Student: A valine on a loop of the target, Peptidase S1 from Alphaproteobacteria, meets two helices of a 72-residue minibinder. What does the surface around it want from a binder?

The target sequence: MGRTAGGSTAAAQSGPDWSRPARYGDISLSSGFRSDPRRVSVVSGGRNRASDTASGCRGWVATAPDVQLTYQAGSVLPLILSVDSTSDTTLLVNDPNGRWHCDDDGGNDGLNPALTFSEPLSGVYDIWIGSYRQGENAQATLSISELYSE

The starting binder: QEFSEEQKKELLKIIKEIYENLKKYPNSKNEKEIDFSEAKTEEELLELFKEHYPDYPELYKVLKFKIKKIKQ

Structure prediction before any mutation:
Amino acid sequence: MGRTAGGSTAAAQSGPDWSRPARYGDISLSSGFRSDPRRVSVVSGGRNRASDTASGCRGWVATAPDVQLTYQAGSVLPLILSVDSTSDTTLLVNDPNGRWHCDDDGGNDGLNPALTFSEPLSGVYDIWIGSYRQGENAQATLSISELYSE
Amino acid sequence: QEFSEEQKKELLKIIKEIYENLKKYPNSKNEKEIDFSEAKTEEELLELFKEHYPDYPELYKVLKFKIKKIKQ
Repeated sequence: MGRTAGGSTAAAQSGPDWSRPARYGDISLSSGFRSDPRRVSVVSGGRNRASDTASGCRGWVATAPDVQLTYQAGSVLPLILSVDSTSDTTLLVNDPNGRWHCDDDGGNDGLNPALTFSEPLSGVYDIWIGSYRQGENAQATLSISELYSE
Repeated sequence: QEFSEEQKKELLKIIKEIYENLKKYPNSKNEKEIDFSEAKTEEELLELFKEHYPDYPELYKVLKFKIKKIKQ
């Protein structure tokens, strides 16, 4: 490969990027918070295929996180992240240790994803609400709870 | 099969903390503190929890996880 003019090698989008500001805001919570669940309205989806970042994860997500949660965990209660939408959505999370977690069918009504952290880490959770189908964007609600899943 | 005295103490503390957080959001099923001290095995404890807290399947999963950790 010869040296080519390198302008066309500008960084391609490398997928979900937790270092970017969250699209729907930052939330700080400590275990035992009283407004449980805390809810955030979002629009699902984006152009990044989640499986390219985390094997076995499905859906299409934005580059920037949708919500950034800074959470101080207790010793007993879980952290439960779930999504409510009339459309088929997915949930992708990067935890405080940088591990990827995902779900696309675990919520209460079978279409809504949910993730339960039974022994939650304290720190920053970067959260994406994806669409199951490429190009789909739907109204959704993220619920952050220690007691209940949507 | 049966919890040791130490295991039982720890599990009852965990259940008490769960109850204290649930009572922030009372309904008729959550207003009474349930006595779990008579449950001697994991099966009995989980069955009693599910009987009295059927609307909290995620907390049931967490209790099951905590029992596993304590038995280790």

Tutor: We can follow the edits, though every structure and outcome here is a computed prediction, untested by experiment. Edited residues always belong to the binder, and the residues they touch belong to the target.

Student: What about leucine in place of Glu58, which sits on helix 3, touches Ile80 and Ser149, and hydrogen-bonds to Thr116?

Tutor: The modelled interaction gets far weaker, so the start remains our working design. No reliable binding arrangement emerges, perhaps because this spot needs a polar group.

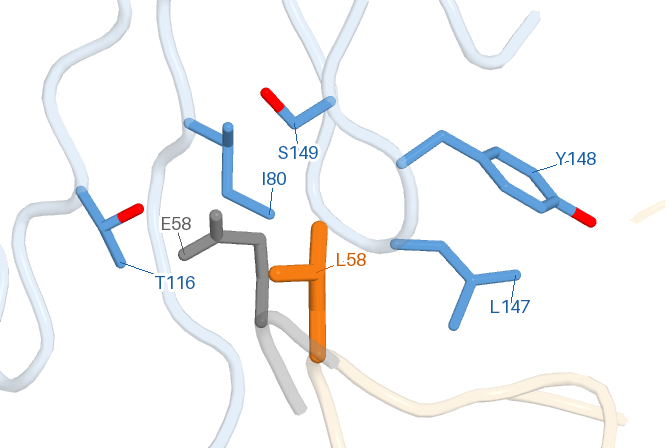
Leucine in place of Glu58 near Ile80, Thr116 and Ser149, with the old side chain gray, the new one orange and target residues blue. Dashes in these pictures mark polar contacts in a single prediction; some don't hold up in repeat predictions, and the text doesn't count them.

Student: And aspartate in place of Glu58, with alanine in place of Asn21, which meets Leu77 from helix 1?

Tutor: This mutant scores above the start and becomes the working design. Ala21 still meets Leu77, while Asp58 touches Ile80 and Tyr148 and hydrogen-bonds to Ser149's backbone and side chain. The shorter acid may fit better, though either edit could be responsible.

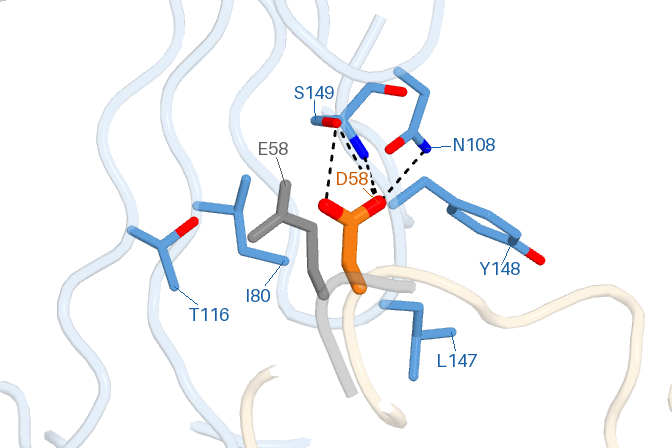
Aspartate in place of Glu58, near target Ile80, Tyr148 and Ser149.

Student: Suppose we put glutamate in place of Ile14, which grazes Val76, and phenylalanine in place of Tyr56, a loop residue against Leu147 and Tyr148?

Tutor: That scores below the working design. Glu14 rests on Val76, but Phe56 loses Tyr148, and binder Glu17 loses a hydrogen bond to Ser75. Either loss might matter.

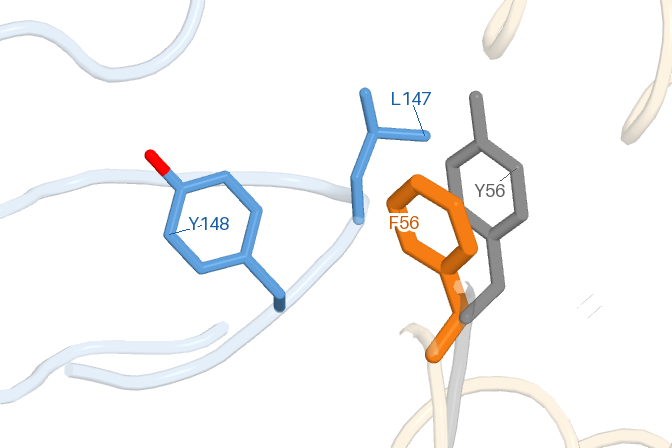
Phenylalanine in place of Tyr56, beside target Leu147 and Tyr148.

Student: How about glutamine in place of Val62, which lies against Pro78 from helix 3?

Tutor: The modelled interaction gets much stronger, and the edit is kept. Gln62 retains Pro78 and hydrogen-bonds to the backbones of Val76 and Ser118, plus Ser118's side chain. Its longer reach and amide probably satisfy polar groups that valine cannot.

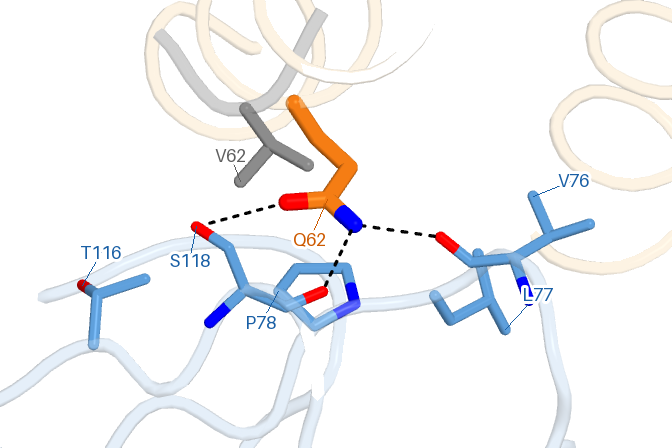
Glutamine in place of Val62, among target Val76, Pro78 and Ser118.

Student: What of leucine in place of Gln62, with phenylalanine in place of Lys66, which touches Val76 and hydrogen-bonds to Ser75's backbone?

Tutor: Together they score far below the working design. Leu62 touches Pro78 and Ser118, while Phe66 only skims the target. Neither side chain can hydrogen-bond, which likely explains the drop.

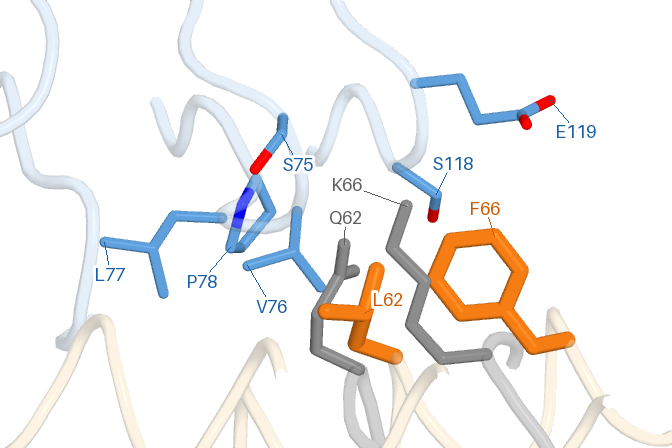
Leucine in place of Gln62 and phenylalanine in place of Lys66, near target Ser75, Val76, Pro78 and Ser118.

Student: And leucine in place of Gln62 alone?

Tutor: The modelled interaction weakens, though less sharply. Contact with Pro78 and Ser118 survives without the hydrogen bonds, suggesting that the amide matters and that Phe66 adds its own cost in the pair.

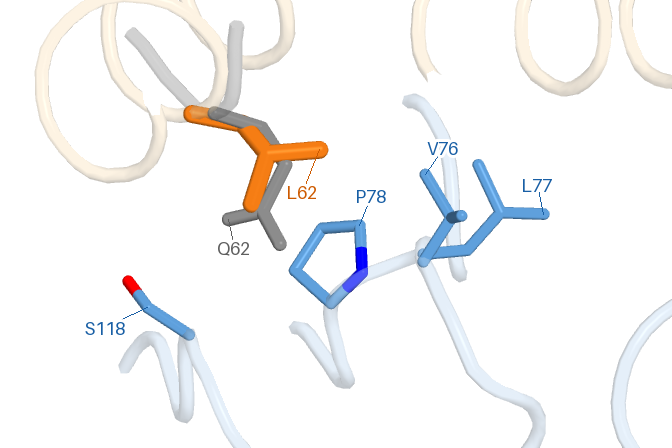
Leucine in place of Gln62, near target Val76, Pro78 and Ser118.

Student: On helix 1, what about methionine in place of Lys24, which brushes Gly32 and Arg34?

Tutor: It scores about level, so lysine stays. Met24 settles against Arg34, a contact that apparently adds little.

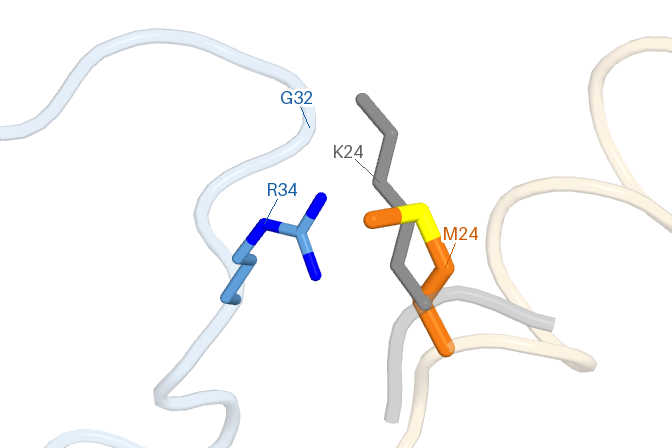
Methionine in place of Lys24, beside target Gly32 and Arg34.

Student: And lysine in place of Tyr56, now only lightly touching Leu147?

Tutor: The mutant scores below the working design. Lys56 finds no lasting partner, and binder Ile18 loses Val76. The aromatic ring may help seat the binder.

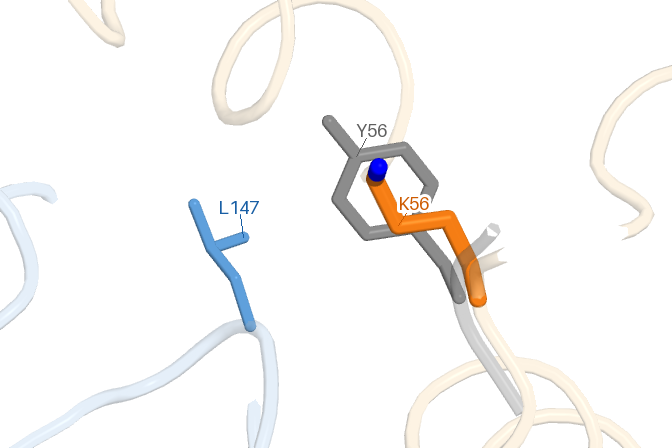
Lysine in place of Tyr56, near target Leu147.

Student: Take leucine in place of Glu17 and isoleucine in place of Lys66. Both old residues touch Val76, and the lysine also bonds to Ser75.

Tutor: Here the modelled interaction gets weaker. Leu17 keeps Val76, but Ile66 scarcely reaches it and cannot bond to Ser75. That loss is a plausible cause, though neither edit is isolated.

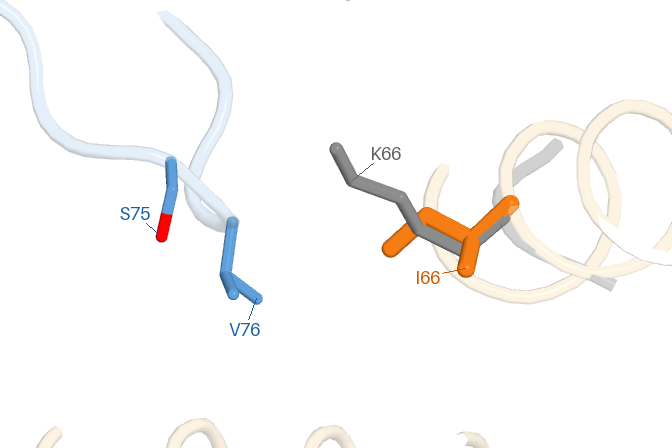
Isoleucine in place of Lys66, beside target Ser75 and Val76.

Student: What about serine in place of Asp58, Ser149's hydrogen-bond partner, with alanine in place of Leu59, which leans on Leu147?

Tutor: The pair scores far below the working design. Both smaller side chains hardly reach the target, and binder Gln62 loses its bond to Ser118's side chain. Trimming them probably loosens helix 3's hold.

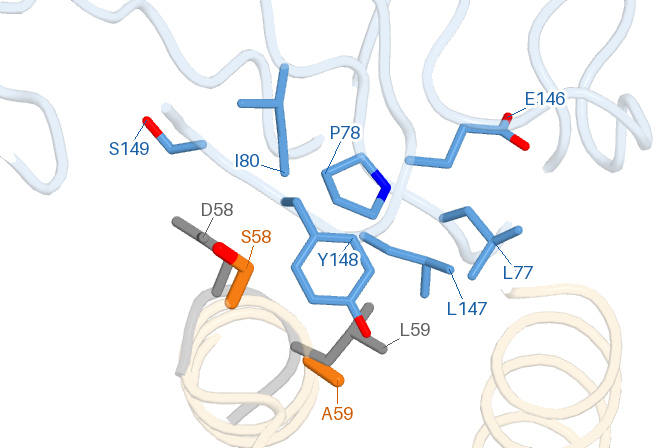
Serine in place of Asp58 and alanine in place of Leu59, near target Ile80, Leu147 and Ser149.

Student: And methionine in place of Asp58 with tyrosine in place of Gln62, changing the partners of Ser149 and Ser118?

Tutor: The modelled interaction becomes far weaker. The binder has no dependable placement, so contacts cannot explain why, though bulkier groups may fit these polar spots poorly.

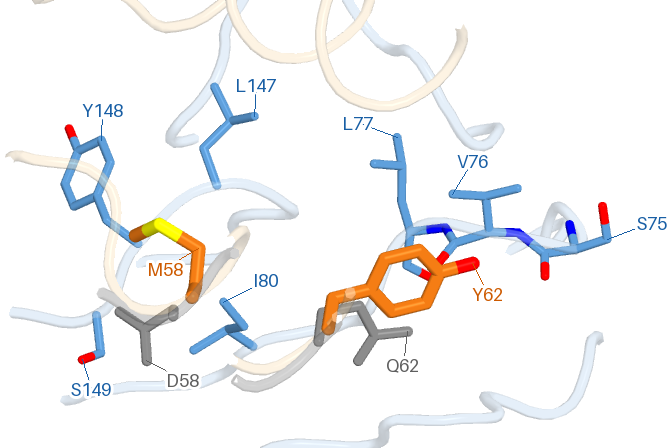
Methionine in place of Asp58 and tyrosine in place of Gln62, laid onto the earlier design's pose near target Val76, Ile80 and Ser149.

Student: What does serine in place of Asp58 do by itself?

Tutor: It also scores far below the working design. Ser58 only grazes Ile80 and the stretch from Leu147 to Ser149. Polarity alone seems insufficient without an acid's reach or charge.

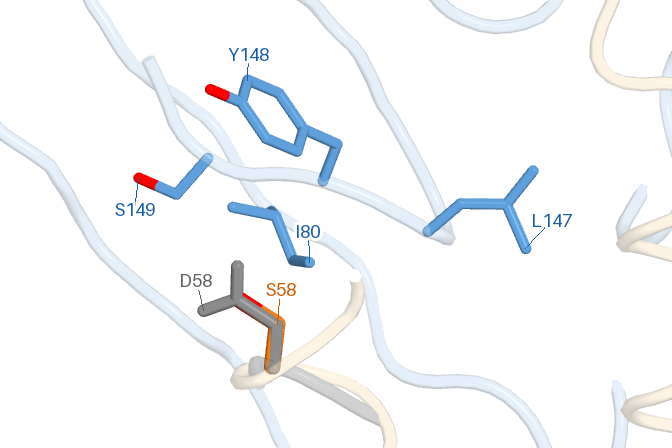
Serine in place of Asp58, near target Ile80, Tyr148 and Ser149.

Student: How about methionine in place of Leu22, a helix 1 residue just brushing Leu147?

Tutor: The modelled interaction is essentially unchanged, and leucine stays. Met22 makes the same faint contact, so it probably offers nothing new.

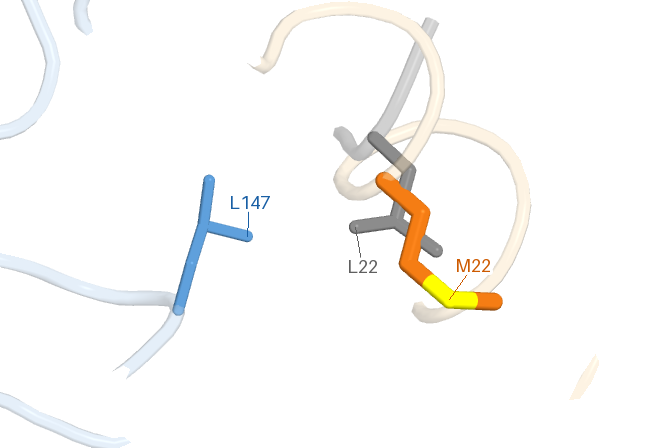
Methionine in place of Leu22, near target Leu147.

Student: And isoleucine in place of Leu22, with serine in place of Tyr25, a loop residue resting on Asp36?

Tutor: This scores above the working design, and both edits carry forward. Ile22 has no lasting target contact, while Ser25 hydrogen-bonds to Tyr148. Binder Lys24 now lies against Arg34, and binder Leu59 against Pro78. Removing the ring may allow closer seating, but the edits' contributions cannot be separated.

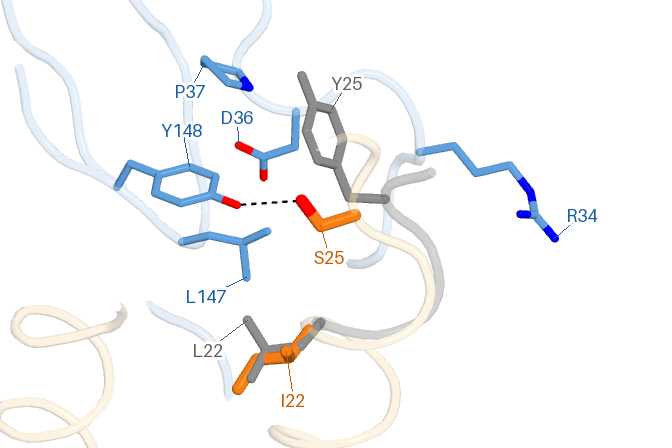
Serine in place of Tyr25 and isoleucine in place of Leu22, near target Asp36, Leu147 and Tyr148.

Student: What about lysine in place of that Ser25, with leucine in place of Ala21, which touches Leu77?

Tutor: The modelled interaction weakens greatly. Leu21 keeps Leu77, and Lys25 forms salt bridges with Asp36 and Glu146 and bonds to Phe33's backbone. Yet the Tyr148 bond disappears, and binder Lys24 loses Gly32 and Arg34. The added bulk may displace this region despite the attractive charges.

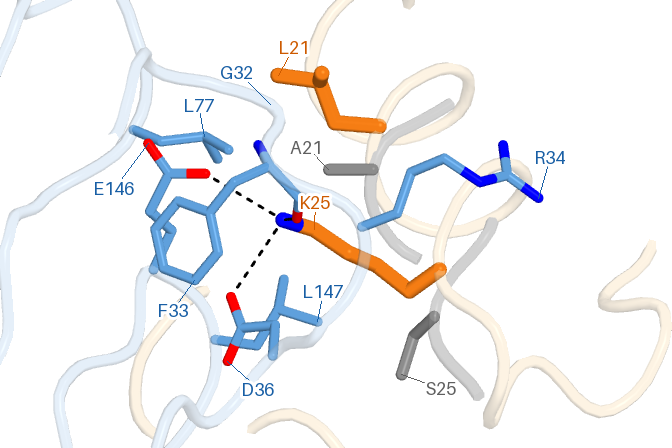
Lysine in place of Ser25 and leucine in place of Ala21, near target Asp36, Leu77 and Glu146.

Student: And lysine in place of Glu38, a loop residue with no regular target partner?

Tutor: It scores about the same and is not kept. Binder Tyr56 gains contact with Leu147, but Lys38 has no partner either, which probably makes the charge reversal unimportant.

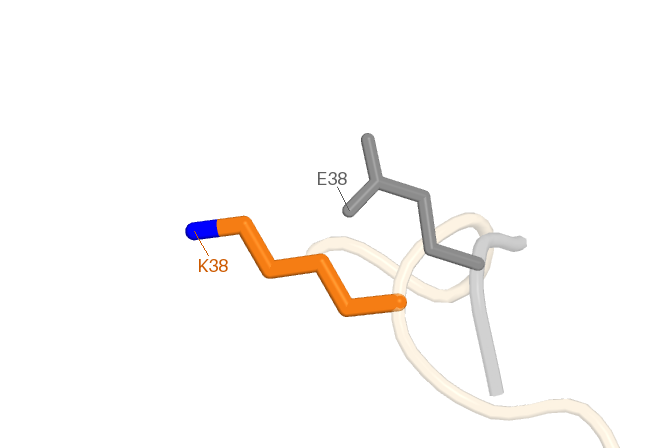
Lysine in place of Glu38, with no target residue close enough to show.

Student: Which design comes out best overall?

Tutor: The one carrying Ala21, Ile22, Ser25, Asp58 and Gln62. It scores far above the start, with a confidently predicted interface.

Its sequence: QEFSEEQKKELLKIIKEIYEAIKKSPNSKNEKEIDFSEAKTEEELLELFKEHYPDYPDLYKQLKFKIKKIKQ

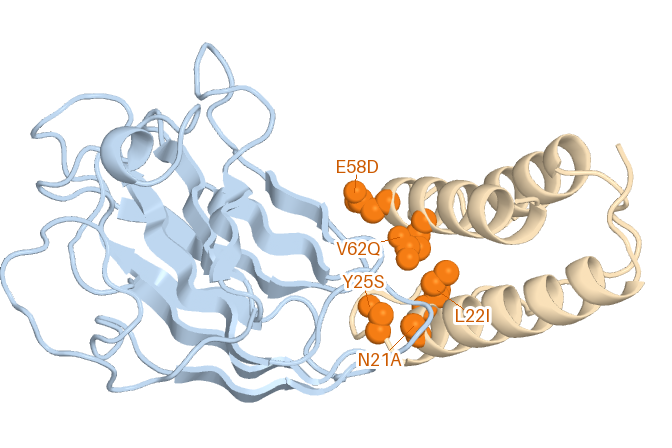
The final complex, with the target pale blue, the binder pale orange and side chains that differ from the start as orange spheres.

Student: So what does this target want?

Tutor: The predictions favor a helix 3 whose polar side chains reach the target's loops: aspartate at 58 for Ser149, glutamine at 62 for Val76 and Ser118, and probably lysine at 66 for Ser75. Alongside them, binder Leu59 covers Pro78 and Leu147, while binder Phe65 and Lys69, never varied, meet Glu119.

Helix 1 covers target Val76 and Leu77. The models prefer tyrosine at binder position 56 and, on evidence from paired edits only, small residues at 21 and 25. They disfavor hydrophobic replacements at 58, 62 and probably 66, serine at 58, and enlarging 21 and 25 together, even when that brings salt bridges.